# Side-chain swaps in a minibinder against a PadR-family protein

The starting design is a 76-residue minibinder that sets three helices against a largely helical site on its target, a transcription regulator PadR N-terminal domain-containing protein.

Target sequence: MQSNSADGNLLRGTLDFLLLASLEHGPLYGLRIIQDVQQRTGGHFNFKEGTLYPALHRLEKRALLRAETRPSDTGGPPRKYYHLTPTGLSELTRQREEQRAHARALRPYLEFS

Starting design: SLAGISPADMRLGLRVYRLAKEAYERGEVFTFDDFERAAKRLLSRAPNPRRNAPQRVFNIQFVANILFLDMLDQRQ

In silico complex, binder last:
């Protein structure tokens, strides 16, 4: 369940950011994206396939990423790899800078609160 | 955005962030759902807890999430 809060945009926006960030260094298939997010966040974000694939679909519809199905070399099922598009990379960069600007604005509260 | 978040709600967000940071430092998991639960719990104990509660829970989570992700980014 992604939207326990009155505004589900926070969770979805954070999820979208983490998914885009996972693809920054090359294409990944879905299970690997889940593993990457878990590893990078120390388990803080442990979402399941039922959460992952709708999010990937939304990002694909926004042209921020694209999917490529690769045939298996060994006769197993094909795997769907996700690639960050140039638009997706630009959006990731923008979101990262916005997140960093917010963090800079909050740091003084940590020192004085 | 941070605009419009009261200093009191920012402090609640900082408290949620500290809970998450301490759990992380102990090797314990503090999930995104734990952020929401903590925000709701702290708001329920604050003055006027029902006034604009959904937006205030969102704002408290927003502050905590920003700080936690920034902490993780700095450790890479």

Binder helix 1 rests M10, L14 and Y17 on a hydrophobic patch formed by target L106, Y109 and L110. Helix 2 and the preceding loop hold target H44 through backbone hydrogen bonds from F32 and F30. Helix 3 spans the site, meeting target L10 with F58 and F62, covering target L106 with V63, I66 and L67, and forming a salt bridge from D73 to target R100.

All structures and binding effects here come from computation, and only experiments could confirm them. Each variant carries swaps in the binder and is compared with the reference, the best design up to that point.

## 1. F32Q

F32Q is predicted to leave binding about the same. In helix 2, F32 lies against target L10, L11 and F45. Glutamine keeps the F45 contact and the backbone pairing with target H44, and trades the leucine contacts for further hydrogen bonding to H44. Elsewhere, binder L69 reaches target F45, while binder N65 loses its hydrogen bond to target T14. The gains may simply offset the losses, and the starting design remains the reference.

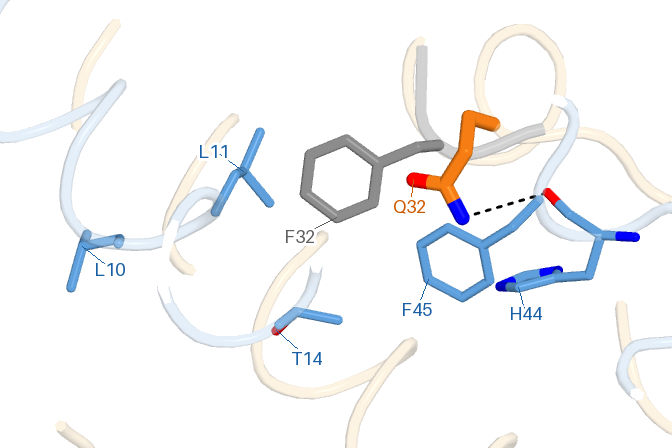
F32Q beside target L10, L11, H44 and F45, with the old side chain in gray, the new one in orange and target residues in blue. Throughout, dashed lines are the polar contacts of just the one model drawn; the text follows the consensus of the predictions, so the two can differ.

## 2. L2H

L2H makes no appreciable difference to predicted binding and is not kept. Leucine, in the binder's N-terminal loop, leans on target H102 and L106. Histidine preserves these contacts and adds a hydrogen bond to H102, which may only repay the cost of drawing a polar ring out of water.

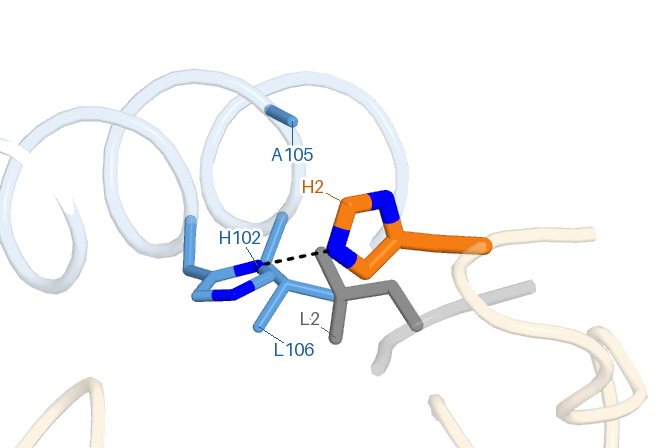
L2H near target H102, A105 and L106, with the old binder laid onto the new pose.

## 3. V63F+D70Y

V63F+D70Y is predicted to impair binding severely. In the reference, these helix 3 residues sit against a target helix, V63 on target L106 and D70 on target A103. The variant cannot be placed reliably on the target, so its contacts are unknown. Aromatic rings may be too bulky for the space between the helices, but neither swap can be blamed individually. Both are dropped.

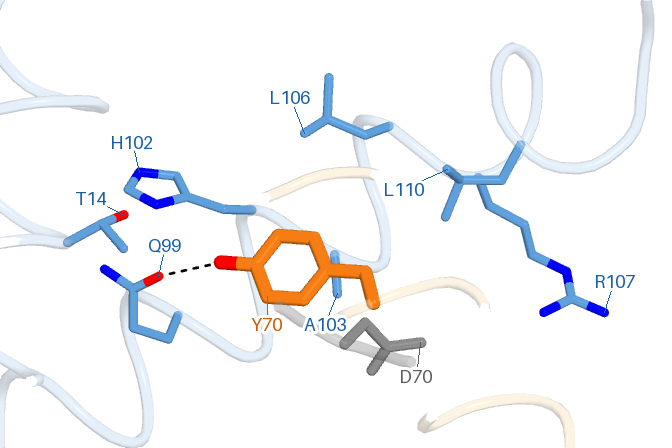
D70Y with surrounding target residues, including Q99, H102, A103, L106 and R107.

## 4. F30I

With F30I, predicted binding is essentially unchanged. This loop residue hydrogen-bonds to target H44 through its backbone, and isoleucine does the same. A main-chain interaction plausibly depends little on which hydrophobic side chain is attached. The reference keeps F30.

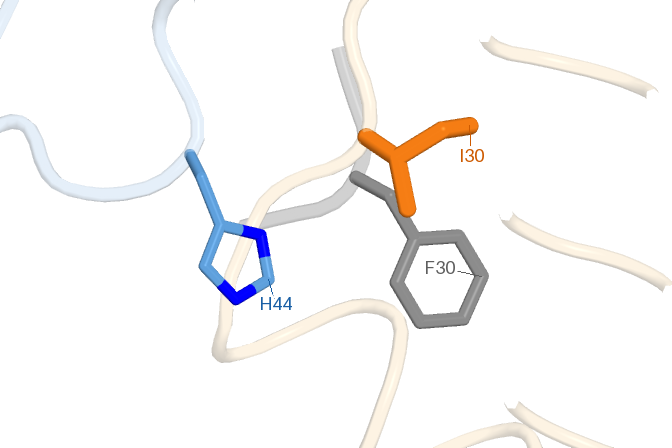
F30I next to target H44.

## 5. L14A

L14A is predicted to improve binding. In helix 1, leucine touches target Y109 and L110, whereas alanine touches only Y109. Farther along the interface, binder L69 gains contact with target F45. Alanine favors helical structure, and its small size may let helix 1 settle more comfortably on the target, outweighing the lost contact. The L14A variant becomes the reference.

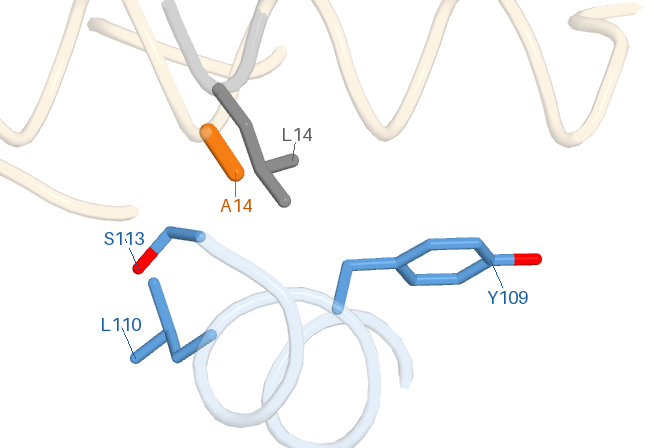
L14A facing target Y109, L110 and S113.

## 6. L72F

Predicted binding holds steady with L72F. Near the end of helix 3, leucine contacts target T41, and the larger phenylalanine extends to target R40 and G42 as well. Covering more of this fairly polar stretch apparently offers little hydrophobic benefit, and L72 stays.

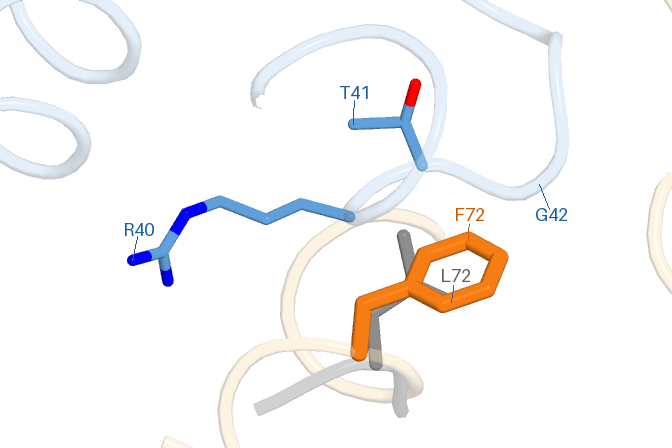
L72F alongside target R40, T41 and G42.

## 7. D70E

D70E is predicted neither to improve nor to impair binding. In the current reference, D70 rests on target A103 and forms a salt bridge with target R107. Glutamate, with the same charge on a longer side chain, retains only the A103 contact. Binder Y24 also gains contact with target G42, while binder L69 leaves target F45. The salt bridge seems dispensable here, but the swap is not adopted.

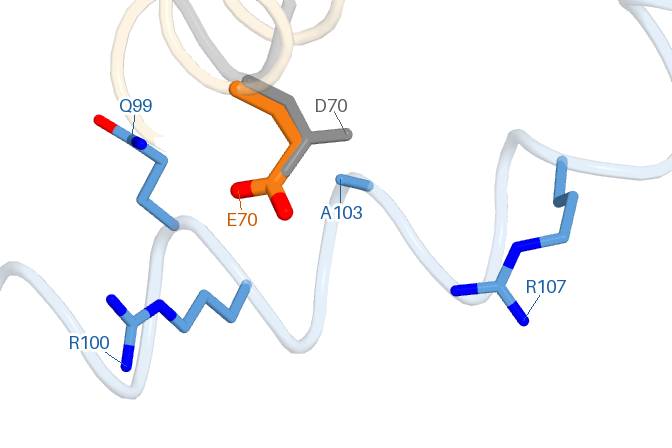
D70E among target Q99, R100, A103 and R107.

## 8. I66L+D70Q

Together, I66L+D70Q have little net effect on predicted binding. Leucine at 66 retains isoleucine's contacts with target H102 and A103, but loses target L106 and a backbone hydrogen bond to target Q99. Neutral Q70 gives up the salt bridge to target R107 and lies against target R100 and A103.

New contacts nearby may compensate: binder L67 meets target A103, binder L69 meets target T14, and binder D73 forms a salt bridge with target R96. Neither swap is carried forward.

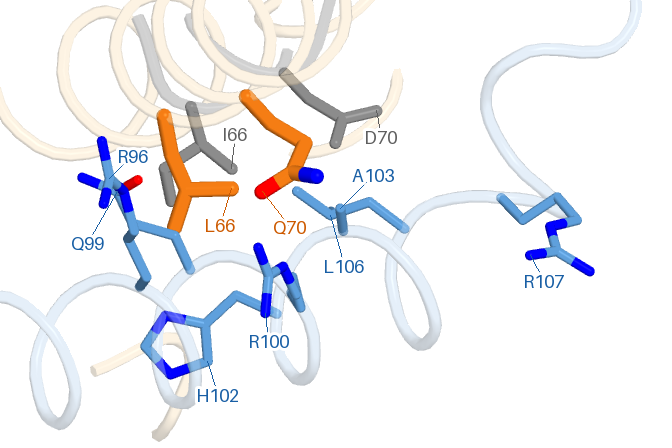
I66L+D70Q opposite target R96, Q99, R100, H102, A103, L106 and R107.

## 9. F32Y+D33G

The F32Y+D33G variant is predicted to bind about as well as the reference, which therefore stands. In that reference, F32 contacts target L11. Tyrosine instead meets target L10 and F45 and pairs its backbone with that of target H44, while binder L69 loses target F45. Position 33 has no consistent target contact as either residue. Glycine tends to destabilize helices and could mask a benefit from tyrosine, but the paired swaps leave this unresolved.

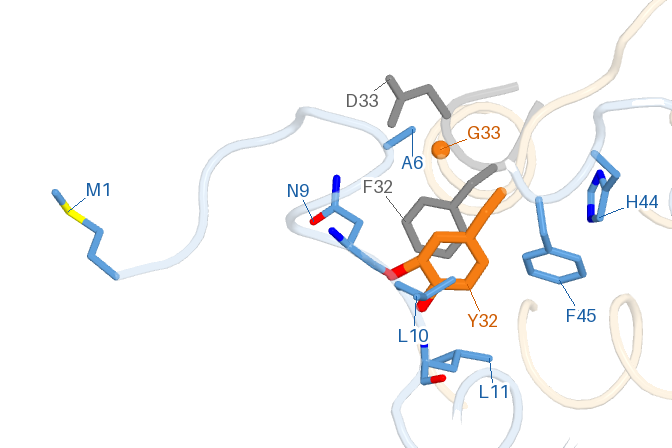
F32Y+D33G with nearby target residues, including L10, L11, H44 and F45.

## 10. D70E+D73R

D70E+D73R leaves predicted binding roughly where it was. E70 again keeps target A103 without bridging to target R107. The charge reversal at 73 replaces a salt bridge to target R100 with a close approach of positive charges, and binder I66 loses its backbone hydrogen bond to target Q99. These changes look unfavorable and do not explain the neutral outcome, although water may screen charges near the end of the helix. Both aspartates stay.

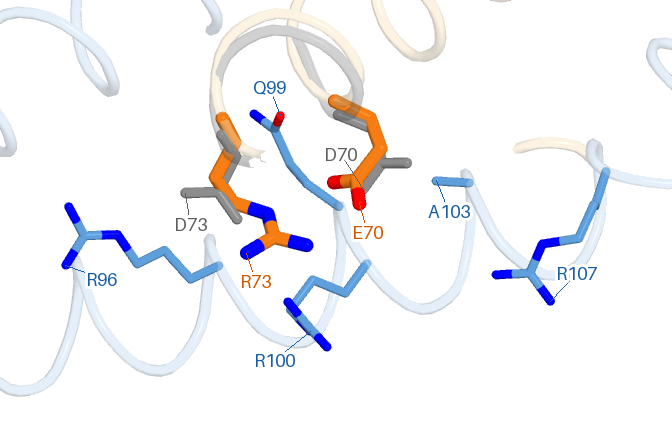
D70E+D73R near target R96, Q99, R100, A103 and R107.

## 11. F32Q+F58Q

Binding is predicted to improve with F32Q+F58Q. Q32 keeps phenylalanine's contact with target L11, adds target F45 and hydrogen-bonds to the backbone of target H44. In helix 3, F58 rests on target L10, whereas Q58 only grazes target N9 and L10. Binder N65 exchanges its hydrogen bond to target T14 for contact with target F45.

Amides may suit the target's loops and their available backbone groups better than aromatic rings do. However, F32Q alone is neutral in the starting design and F58Q is not tested alone, so the gain belongs to the pair. Both swaps join L14A in the reference.

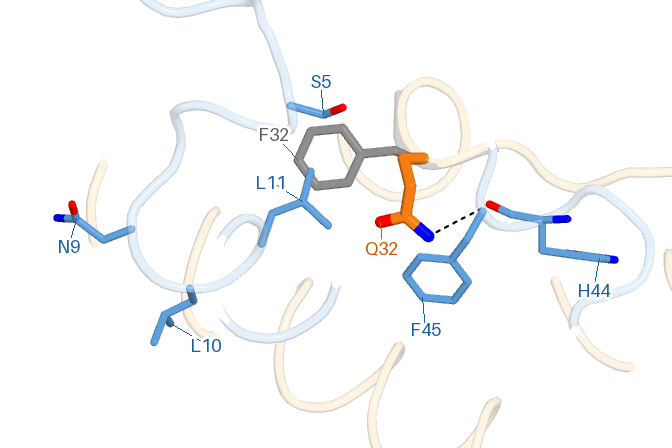
F32Q with target S5, N9, L10, L11, H44 and F45.

## 12. R51E

No clear change in binding is predicted for R51E. Neither arginine nor glutamate makes a lasting target contact from this binder loop, which probably explains why reversing the charge matters so little. R51 is retained.

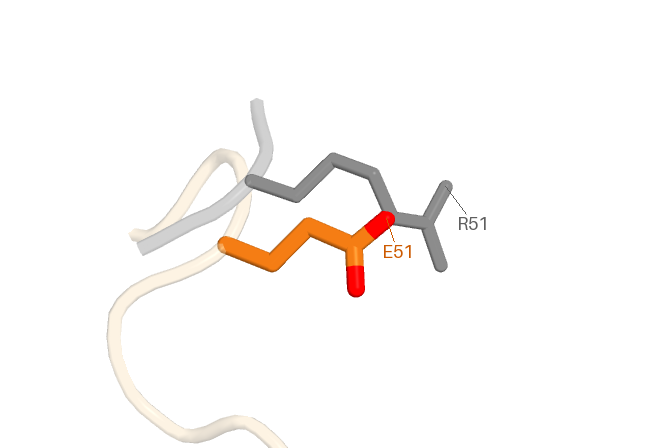
R51E, with no target residue close enough to be drawn.

## 13. F35V

The helix 2 swap F35V is predicted to improve binding. Both phenylalanine and valine only brush target H44, so the differences lie with other binder residues. Q32 gains backbone-to-backbone pairing and further hydrogen bonding with target H44, and binder N65 also hydrogen-bonds to that histidine. The smaller side chain may give these polar groups room to close around the target loop. F35V is added to the reference.

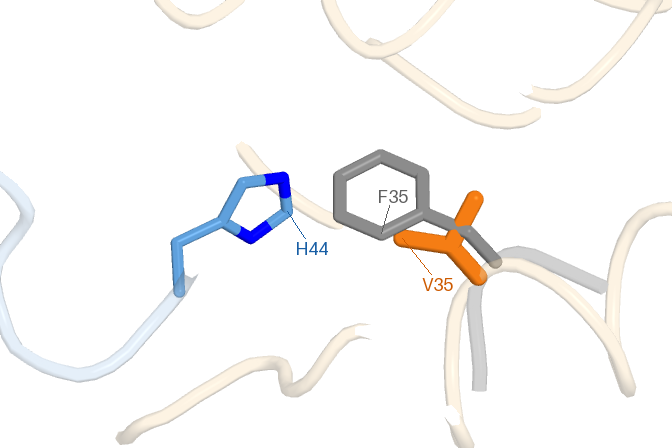
F35V beside target H44.

## 14. F62K

F62K has a negligible effect on predicted binding. Lysine preserves phenylalanine's contact from helix 3 to target L10, presumably through the hydrocarbon part of its side chain, while binder L69 loses contact with target L18. An aromatic ring appears unnecessary here, but lysine offers no advantage and is not kept.

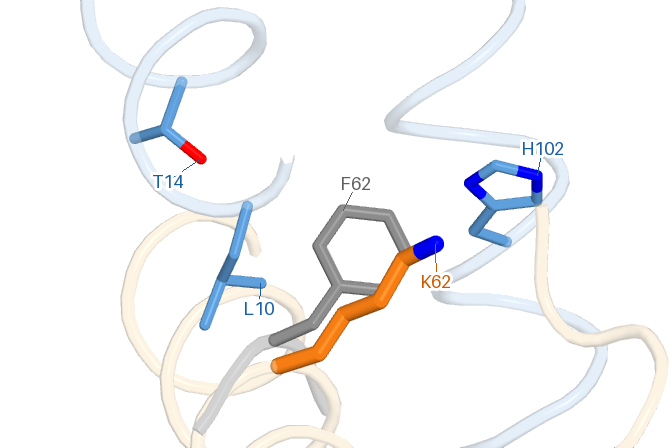
F62K with target L10, T14 and H102.

## 15. Q58H

With Q58H, binding is predicted to stay much the same. In the current reference, Q58 lies against target D7, and histidine shifts the contact to target N9 and L10. Meanwhile, binder F62 loses target L10 and binder L69 loses target L18. The packing seems to be redistributed without net gain, and Q58 remains.

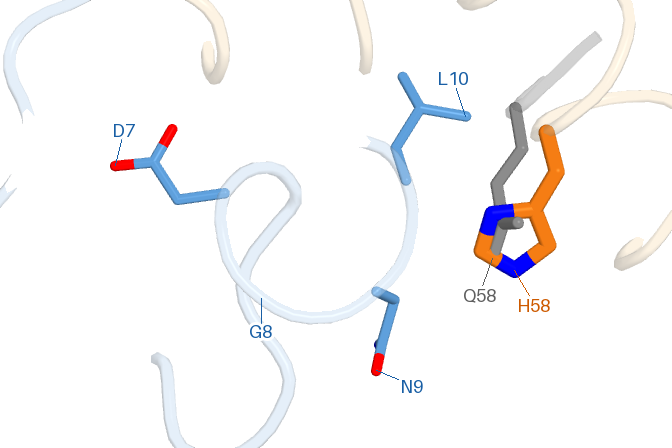
Q58H along target D7, G8, N9 and L10.

## 16. F68H

F68H produces no meaningful shift in predicted binding. Either ring lies against target H44 from helix 3, suggesting that histidine can supply a similar flat surface. Binder Q61 gains contact with target L11, but hydrogen bonds are lost from binder Q32 to target H44 and from the binder I66 backbone to target Q99. The reference keeps F68.

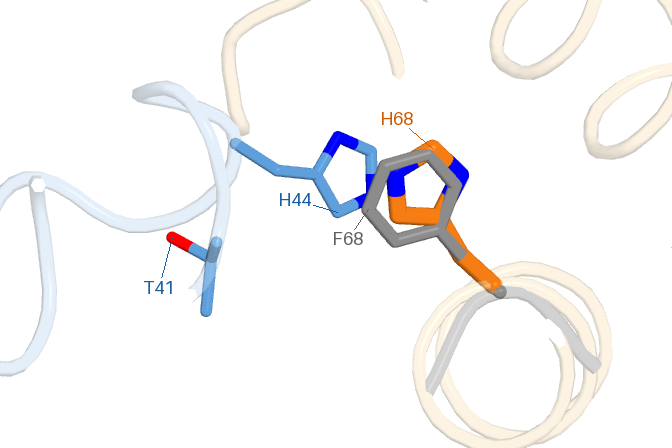
F68H near target T41 and H44.

## The best design

The best design is variant 13, which carries L14A+F32Q+F35V+F58Q. Together, these swaps are predicted to improve binding greatly over the starting design, and the interface is modelled with confidence.

Final sequence: SLAGISPADMRLGARVYRLAKEAYERGEVFTQDDVERAAKRLLSRAPNPRRNAPQRVQNIQFVANILFLDMLDQRQ

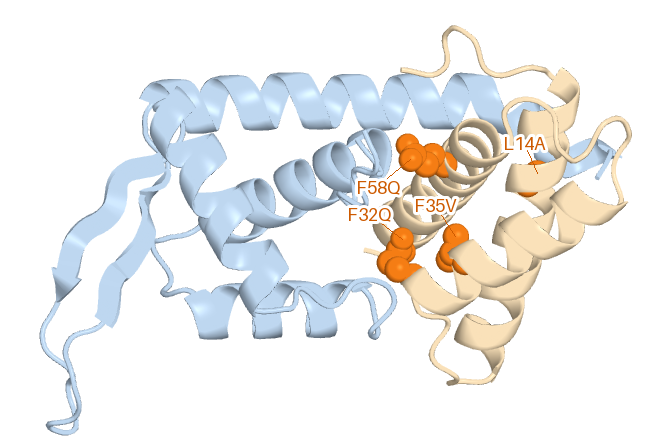
The whole final complex, with the target in pale blue, the binder in pale orange and the side chains that differ from the start as orange spheres.

## What this target wants from a binder

The predictions favor a hydrophobic face against the target helix running from H102 to L110. Binder L2, M10, V63, I66 and L67 gather around target L106, while helix 1 covers target Y109 and L110. The other anchor is the target loop at H44 and F45, held by hydrogen bonds from binder Q32, N65 and the F30 backbone, with packing from binder F68 and L69.

Beside these anchors, smaller side chains are favored: alanine at binder position 14 and valine at 35. Glutamines at 32 and 58 are favored as a pair over phenylalanines. Binder positions 2, 30, 62, 68 and 72 accept the alternatives tried without predicted benefit, as does position 51 away from the interface. Binder D70 and D73 complement target R107 and R100, although losing those salt bridges has little predicted cost.

The combination to avoid is bulky aromatics at both 63 and 70, where binder helix 3 meets the target helix. Overall, the predictions favor keeping that face compact and leaving room for hydrogen bonds around target H44.